# Designing a minibinder against a gene transfer agent protein

A helical surface that mixes nonpolar and charged side chains poses a double problem: a binder has to cover the greasy parts while finding partners for any charges it shields from water. Here that surface belonged to a gene transfer agent family protein from Phyllobacteriaceae, and the binder was an 86-residue minibinder.

Target sequence: MRPVVADWLGRRAVFRLPLAGLFAIEDECGRPAWDVLSDMLAGKTRIEQLEAVLFHGLLGAGVSLADACAVIDRTRQSGGQVHAAVALAVAIIANALEAPSAKGGGEGEPFNRKSAYRSGFAMGLRPADVDAMALWEFLAAVEAFSSKGGGLSEVEKDELWEWIRQDAR

Starting binder: GNEVVEKLIAYARKNFPELTEAQLEELRKLMEEFLKTVPGSLSVEEKTAGLNKVVLDHLGKHVNVSYKISQEMKAIAVEYFERKSN

Predicted complex (target, then binder):
């Protein structure tokens, strides 16, 4: 998955939306990421959705929180760039969701962060590793793990859970 | 303590319950050091941006900060520095 690159407000900007960004967008907008994309495509974009997609896209590309905030501030002050901002936001989130290959069934399902982290643990990934992955990378890893009969043996599963619980004793 | 520091700590405690008291105390110290050292000749915008960067750099290590929350925290700082400039 390649980052989205745009000339934005007179400067080259790079956007990348990993799982952490998708989770954050869903939390902040109160809607599944697929529905945020659908809203934008239908011309029903809320300003909060637009800002969240751009903001987390910048963070996912490695822009600091302070610098990302400054970019969004300038976007708000530009006034005349609403259509361009929406088009950019669509490109960012559609790229992250791999649209049009991905389809929301009217009401998209939100990502289950807890389930994603559990799957990550089973594959030897920490939550931070999952957060940094693109959606397509995570799904490909899950599919590969499942397709090969992948899974810890019952003994290995028990050892993993015992290791996890050691600090709770 | 300083009014703006206490407001920002209270805001962070309310909005990020996963922050520990140690993390909040470290943030308090960072903000107090900034306020002690910021040049008085800086504009409201420059002082606000400086304090905001201190806050966001610390919070970003521990919690996910939305743009909306960052703007609300910035508004607290703006109000304080605007009042002091009058």
């Amino acid at each position: 998955m390649r980052p989205v690159v745009a000339d934005w407000l007179g400067r080259r900007a790079v956007f990348r939306l990993p799982l952490a960004g998708l989770f954050a967008i869903e939390d902040e907008c109160g809607r599944p990421a697929w529905d945020v994309l659908s809203d934008m495509l239908a011309g029903k974009t809320r300003i909060e959705q637009l800002e969240a997609v751009l903001f987390h896209g910048l963070l996912g590309a490695g822009v600091s929180l302070a610098d990302a905030c400054a970019v969004i501030d300038r976007t708000r002050q530009s006034g005349g760039q609403v259509h361009a901002a929406v088009a950019l936001a669509v490109a960012i989130i559609a790229n992250a969701l791999e649209a049009p290959s991905a389809k929301g069934g009217g009401e998209g399902e939100p990502f289950n962060r807890k389930s994603a982290y559990r799957s990550g643990f089973a594959m030897g990934l920490r939550p931070a590793d999952v957060d940094a992955m693109a959606l397509w990378e995570f799904l490909a890893a899950v599919e590969a793990f499942s397709s090969k009969g992948g899974g810890l043996s019952e003994v290995e599963k028990d050892e993993l859970w015992e290791w996890i619980r050691q600090d709770a004793r | 303590g300083n009014e703006v520091v206490e407001k920002l700590i209270a805001y962070a405690r309310k909005n990020f319950p996963e922050l520990t008291e140690a993390q909040l105390e470290e943030l308090r110290k960072l903000m107090e050091e900034f306020l002690k050292t910021v040049p008085g000749s800086l504009s409201v915008e420059e002082k606000t941006a400086g304090l905001n960067k201190v806050v966001l750099d610390h919070l970003g290590k521990h919690v996910n900060v939305s743009y909306k929350i960052s703007q609300e925290m910035k508004a607290i700082a703006v109000e304080y520095f605007e009042r002091k400039s009058n």

All structures and binding changes described here were computed by a model, not observed in experiments. Each candidate was made from the current lead, the best design up to that point, and compared with it.

## The loop and its flanking helices

The first candidate carried V65A/Y67R. The binder's Val65, in the loop before helix 4, had rested against target Leu65. Its Tyr67, on helix 4, had contacted the target's Glu51, Phe55, Cys69, Ile72 and Arg76 and hydrogen-bonded to Asp73. The pair was predicted to bind far worse, and the model could not place the binder reliably. Trading an aromatic ring for a flexible cation while shrinking a neighbor probably removed useful nonpolar surface, though the two effects could not be separated.

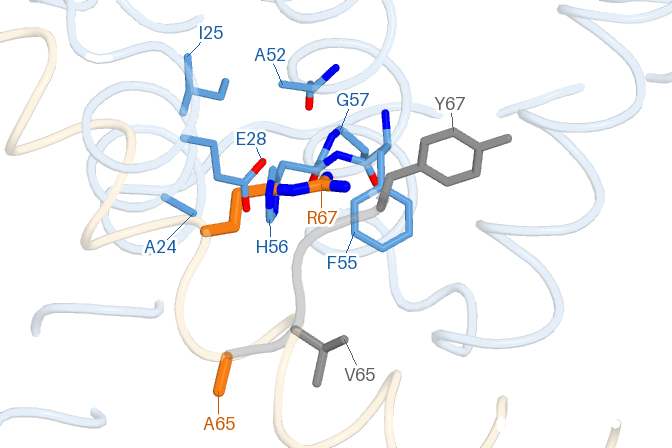
V65A/Y67R laid onto the earlier pose near target Glu28, Phe55 and His56, with old side chains gray, new ones orange and target residues blue. In every panel, a dashed line is a polar contact in that particular model; the description keeps to bonds found in a majority of the models.

Next came L56M/V65R. Leu56, on binder helix 3, had lain against target Leu65 and Ala66, beside the contact made by Val65. The modelled interface deteriorated sharply, leaving no dependable binding geometry. A charged arginine would be a poor partner for leucine, and methionine is more flexible than the residue it replaced; either could have contributed.

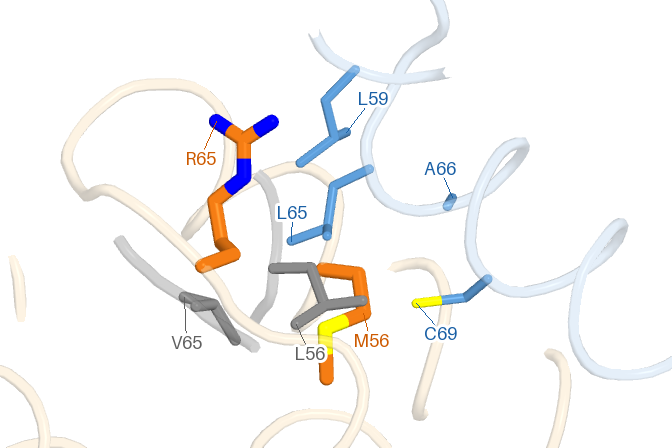
L56M/V65R near target Leu59, Leu65, Ala66 and Cys69.

E79D shortened an acidic residue on binder helix 4 that had no persistent contact with the target. Predicted binding stayed about level. Asp79 also made no lasting contact, and the starting design remained the lead.

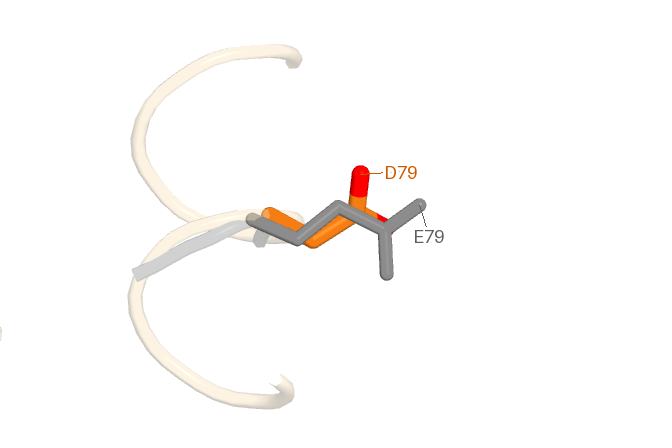
E79D, with no target residue near enough to be drawn.

G1S changed the binder's first residue, a glycine with no stable target contact. This candidate outperformed the lead in silico and replaced it, so Ser1 was carried forward. The serine did not engage the target either, leaving the gain unexplained by contacts.

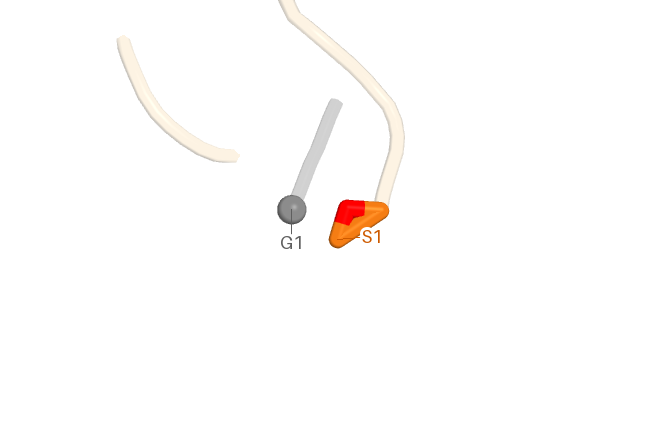
G1S, with no target residue within drawing range.

## The polar edge and the nonpolar patch

Q71E/K74R altered two residues of binder helix 4 that faced target Asp73: Gln71 had hydrogen-bonded to it, and Lys74 had formed a salt bridge with it. The mutations were predicted to diminish binding greatly. Glu71 gained a salt bridge with target Arg76, but Arg74 only grazed Asp73, and binder Tyr67 lost its contact with target Glu51. The new ion pair apparently could not make up for those losses.

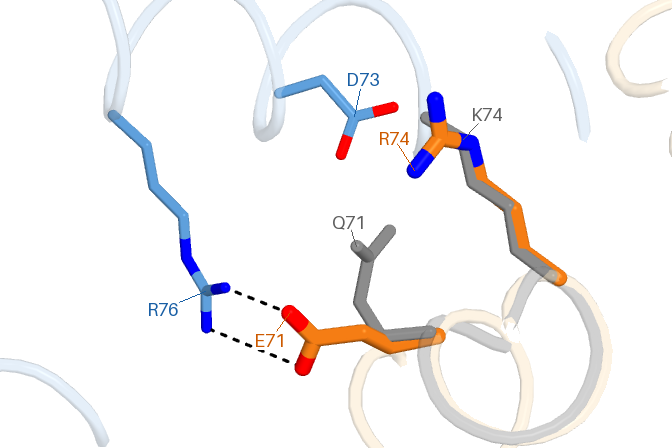
Q71E/K74R with target Asp73 and Arg76.

K53Q/K74N replaced two binder lysines with neutral amides. Lys53, on helix 3, had leaned on target Ala66, while Lys74 had paired with Asp73. The modelled interaction became much weaker. Gln53 scarcely reached Ala66, and Asn74 had no steady partner. Shorter, uncharged side chains plausibly cost both packing and electrostatic attraction.

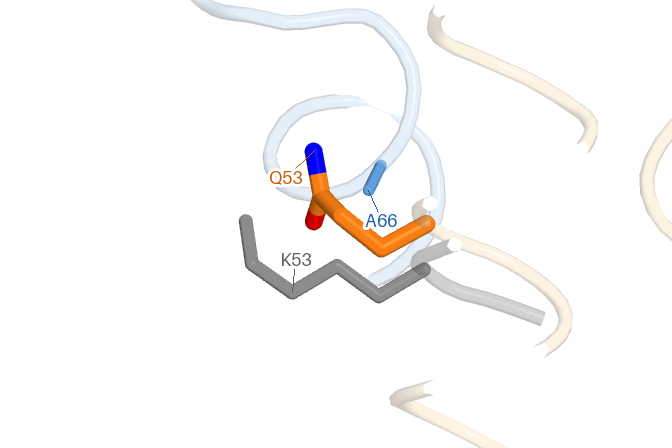
The K53Q mutation of K53Q/K74N beside target Ala66.

S66E was a single mutation in the binder's loop, where Ser66 had sat against target Glu28. It was predicted to bind far worse, and no trustworthy complex emerged. The likely cause was a larger, negative side chain pushed toward another carboxylate, bringing both crowding and repulsion.

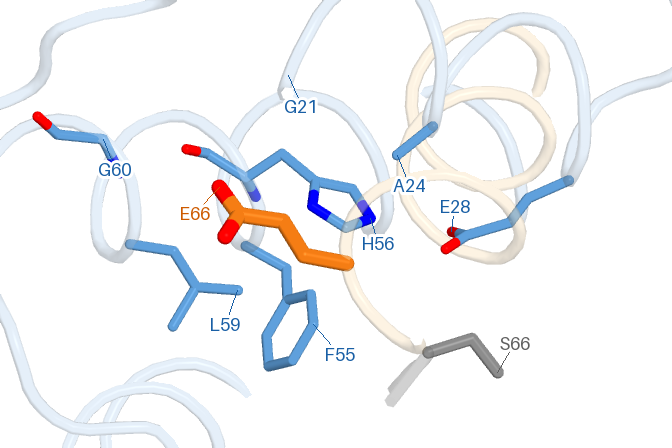
S66E superimposed on the earlier pose, near target Ala24, Glu28, Phe55 and His56.

K53Y put an aromatic ring where the binder's lysine had met target Ala66. The candidate underperformed in silico. Tyr53 still lay against Ala66, so the contacts alone did not account for the decline; lysine's charge or flexibility may have mattered.

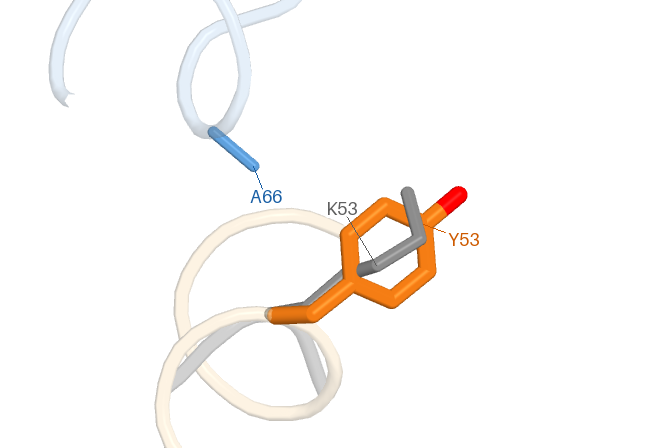
K53Y next to target Ala66.

V65I/K74R made two conservative changes, at the binder valine that touched target Leu65 and the lysine that paired with Asp73. The modelled interface deteriorated severely. Ile65 kept its contact with Leu65, but Arg74 had no lasting target contact, and binder Lys53 came away from Ala66. For a second time arginine failed to reproduce lysine's salt bridge, suggesting that geometry mattered as well as charge, although the bulkier isoleucine may have shared the blame.

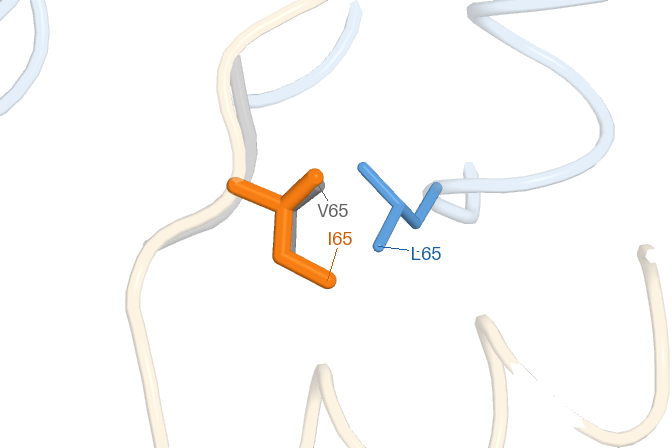
The V65I mutation of V65I/K74R beside target Leu65.

K53Q then appeared alone, again replacing the binder lysine that rested on target Ala66. It was predicted to diminish binding, though less than K53Q/K74N had. Gln53 once more made only a glancing contact. The comparison implied that both lysines contributed, since changing Lys74 as well had deepened the loss.

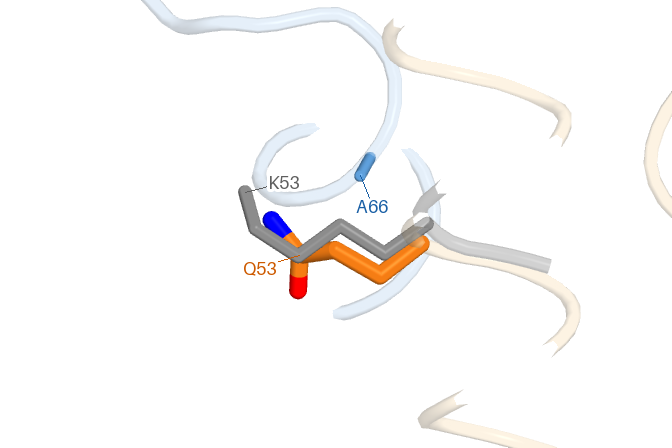
K53Q and target Ala66.

## Around the target's Asp73 and Arg76

Y67D/Q71H returned to binder helix 4. In the current lead, Tyr67 lay among the target's Glu51, Phe55, Cys69 and Ile72 and hydrogen-bonded to both Asp73 and Arg76, while Gln71 hydrogen-bonded to Asp73. The modelled interaction weakened drastically, and the binder's position became uncertain. Aspartate could hardly fill the ring's space and would bring negative charge near Glu51 and Asp73. Both candidates lacking Tyr67 thus fared badly, though each had a second mutation.

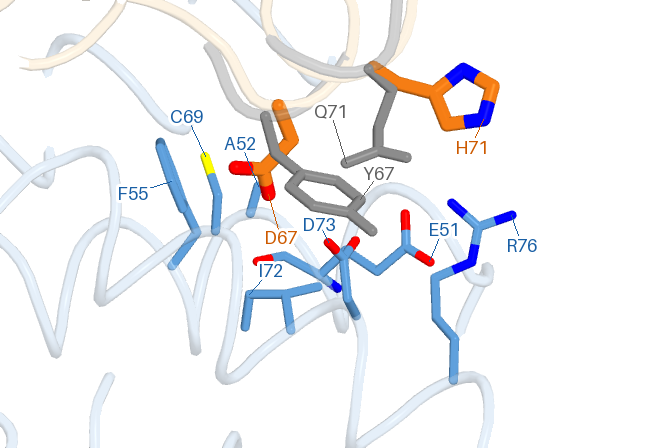
Y67D/Q71H overlaid on the earlier pose, among target Glu51, Phe55, Cys69, Ile72, Asp73 and Arg76.

N52R/Q71R introduced two arginines into the binder. Asn52, on helix 3, had made no consistent target contact, and Gln71 had supplied its hydrogen bond to Asp73. The pair was predicted to boost binding, and this candidate became the current lead. Arg52 formed a salt bridge with Asp73, while Arg71 lay against target Arg76 despite their like charges. The added bridge was a plausible source of the gain, and arginines can stack their flat guanidinium groups, but neither mutation was tested alone.

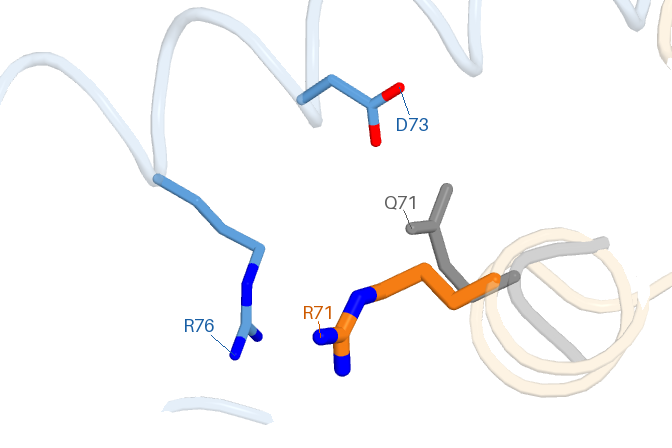
The Q71R mutation of N52R/Q71R with target Asp73 and Arg76.

## The periphery of the binder

K61P placed a proline in binder helix 3, at a lysine with no regular target partner. The candidate performed about the same in silico and was not kept. Pro61 likewise stayed clear of the target; proline often disrupts helices, but may have been tolerated this close to the loop.

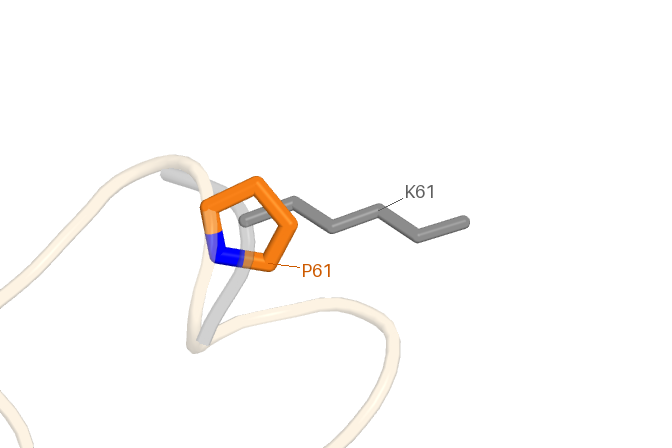
K61P, with no target residue close enough to show.

E6D trimmed a glutamate on binder helix 1 that had no sustained contact with the target. The modelled interaction was essentially unchanged, and the lead stood. Asp6 kept the charge and remained outside the interface.

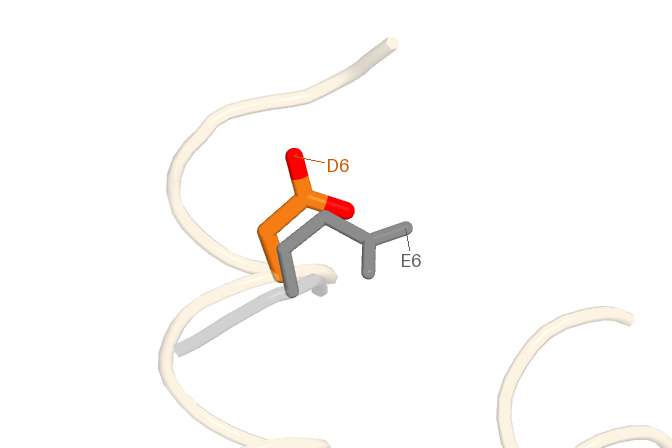
E6D, with no target residue nearby to draw.

A12V/K36R changed binder helices 1 and 2, where neither original residue had steadily touched the target. The candidate was predicted to bind about as well as the lead and was set aside. Val12 and Arg36 gained no lasting contacts, which probably explained the indifference.

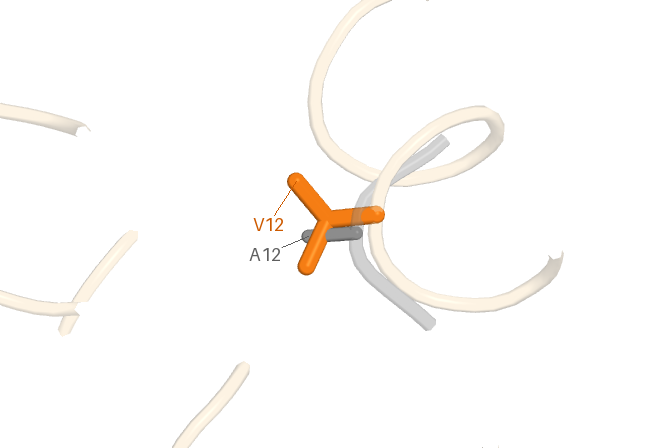
A12V from A12V/K36R, with no target residue in range.

## The interface as a whole

The best design overall carried G1S/N52R/Q71R. It was predicted to bind far better than the starting binder, with a confidently modelled interface.

Final binder: SNEVVEKLIAYARKNFPELTEAQLEELRKLMEEFLKTVPGSLSVEEKTAGLRKVVLDHLGKHVNVSYKISREMKAIAVEYFERKSN

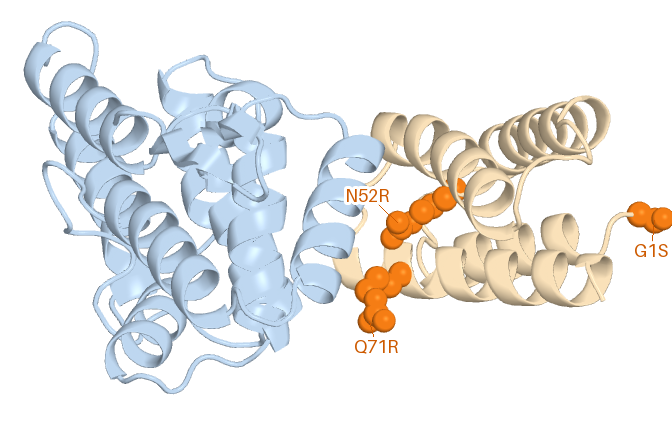
The final complex, with the target pale blue, the binder pale orange and the side chains that differ from the start shown as orange spheres.

The predictions favored an interface built from the binder's helix 3, helix 4 and the loop between them. Tyrosine at binder position 67 spanned the target's Glu51, Phe55, Cys69, Ile72 and Arg76 while hydrogen-bonding to Asp73. Nonpolar Leu56 and Val65 covered the patch around target Leu65, although their replacements were only tested in pairs. At binder position 53, lysine was preferred to glutamine or tyrosine against target Ala66, and at position 66, small, neutral serine suited target Glu28.

The predictions also favored positive charge around target Asp73, supplied by binder Lys74 and Arg52, with Arg71 alongside target Arg76. Ser1 helped for reasons the contacts did not reveal, while the other peripheral mutations mattered little. The computed results argued against an acid at binder position 66 and, less directly, against charged replacements for Val65 or Tyr67 and any exchange of Lys74, even for arginine.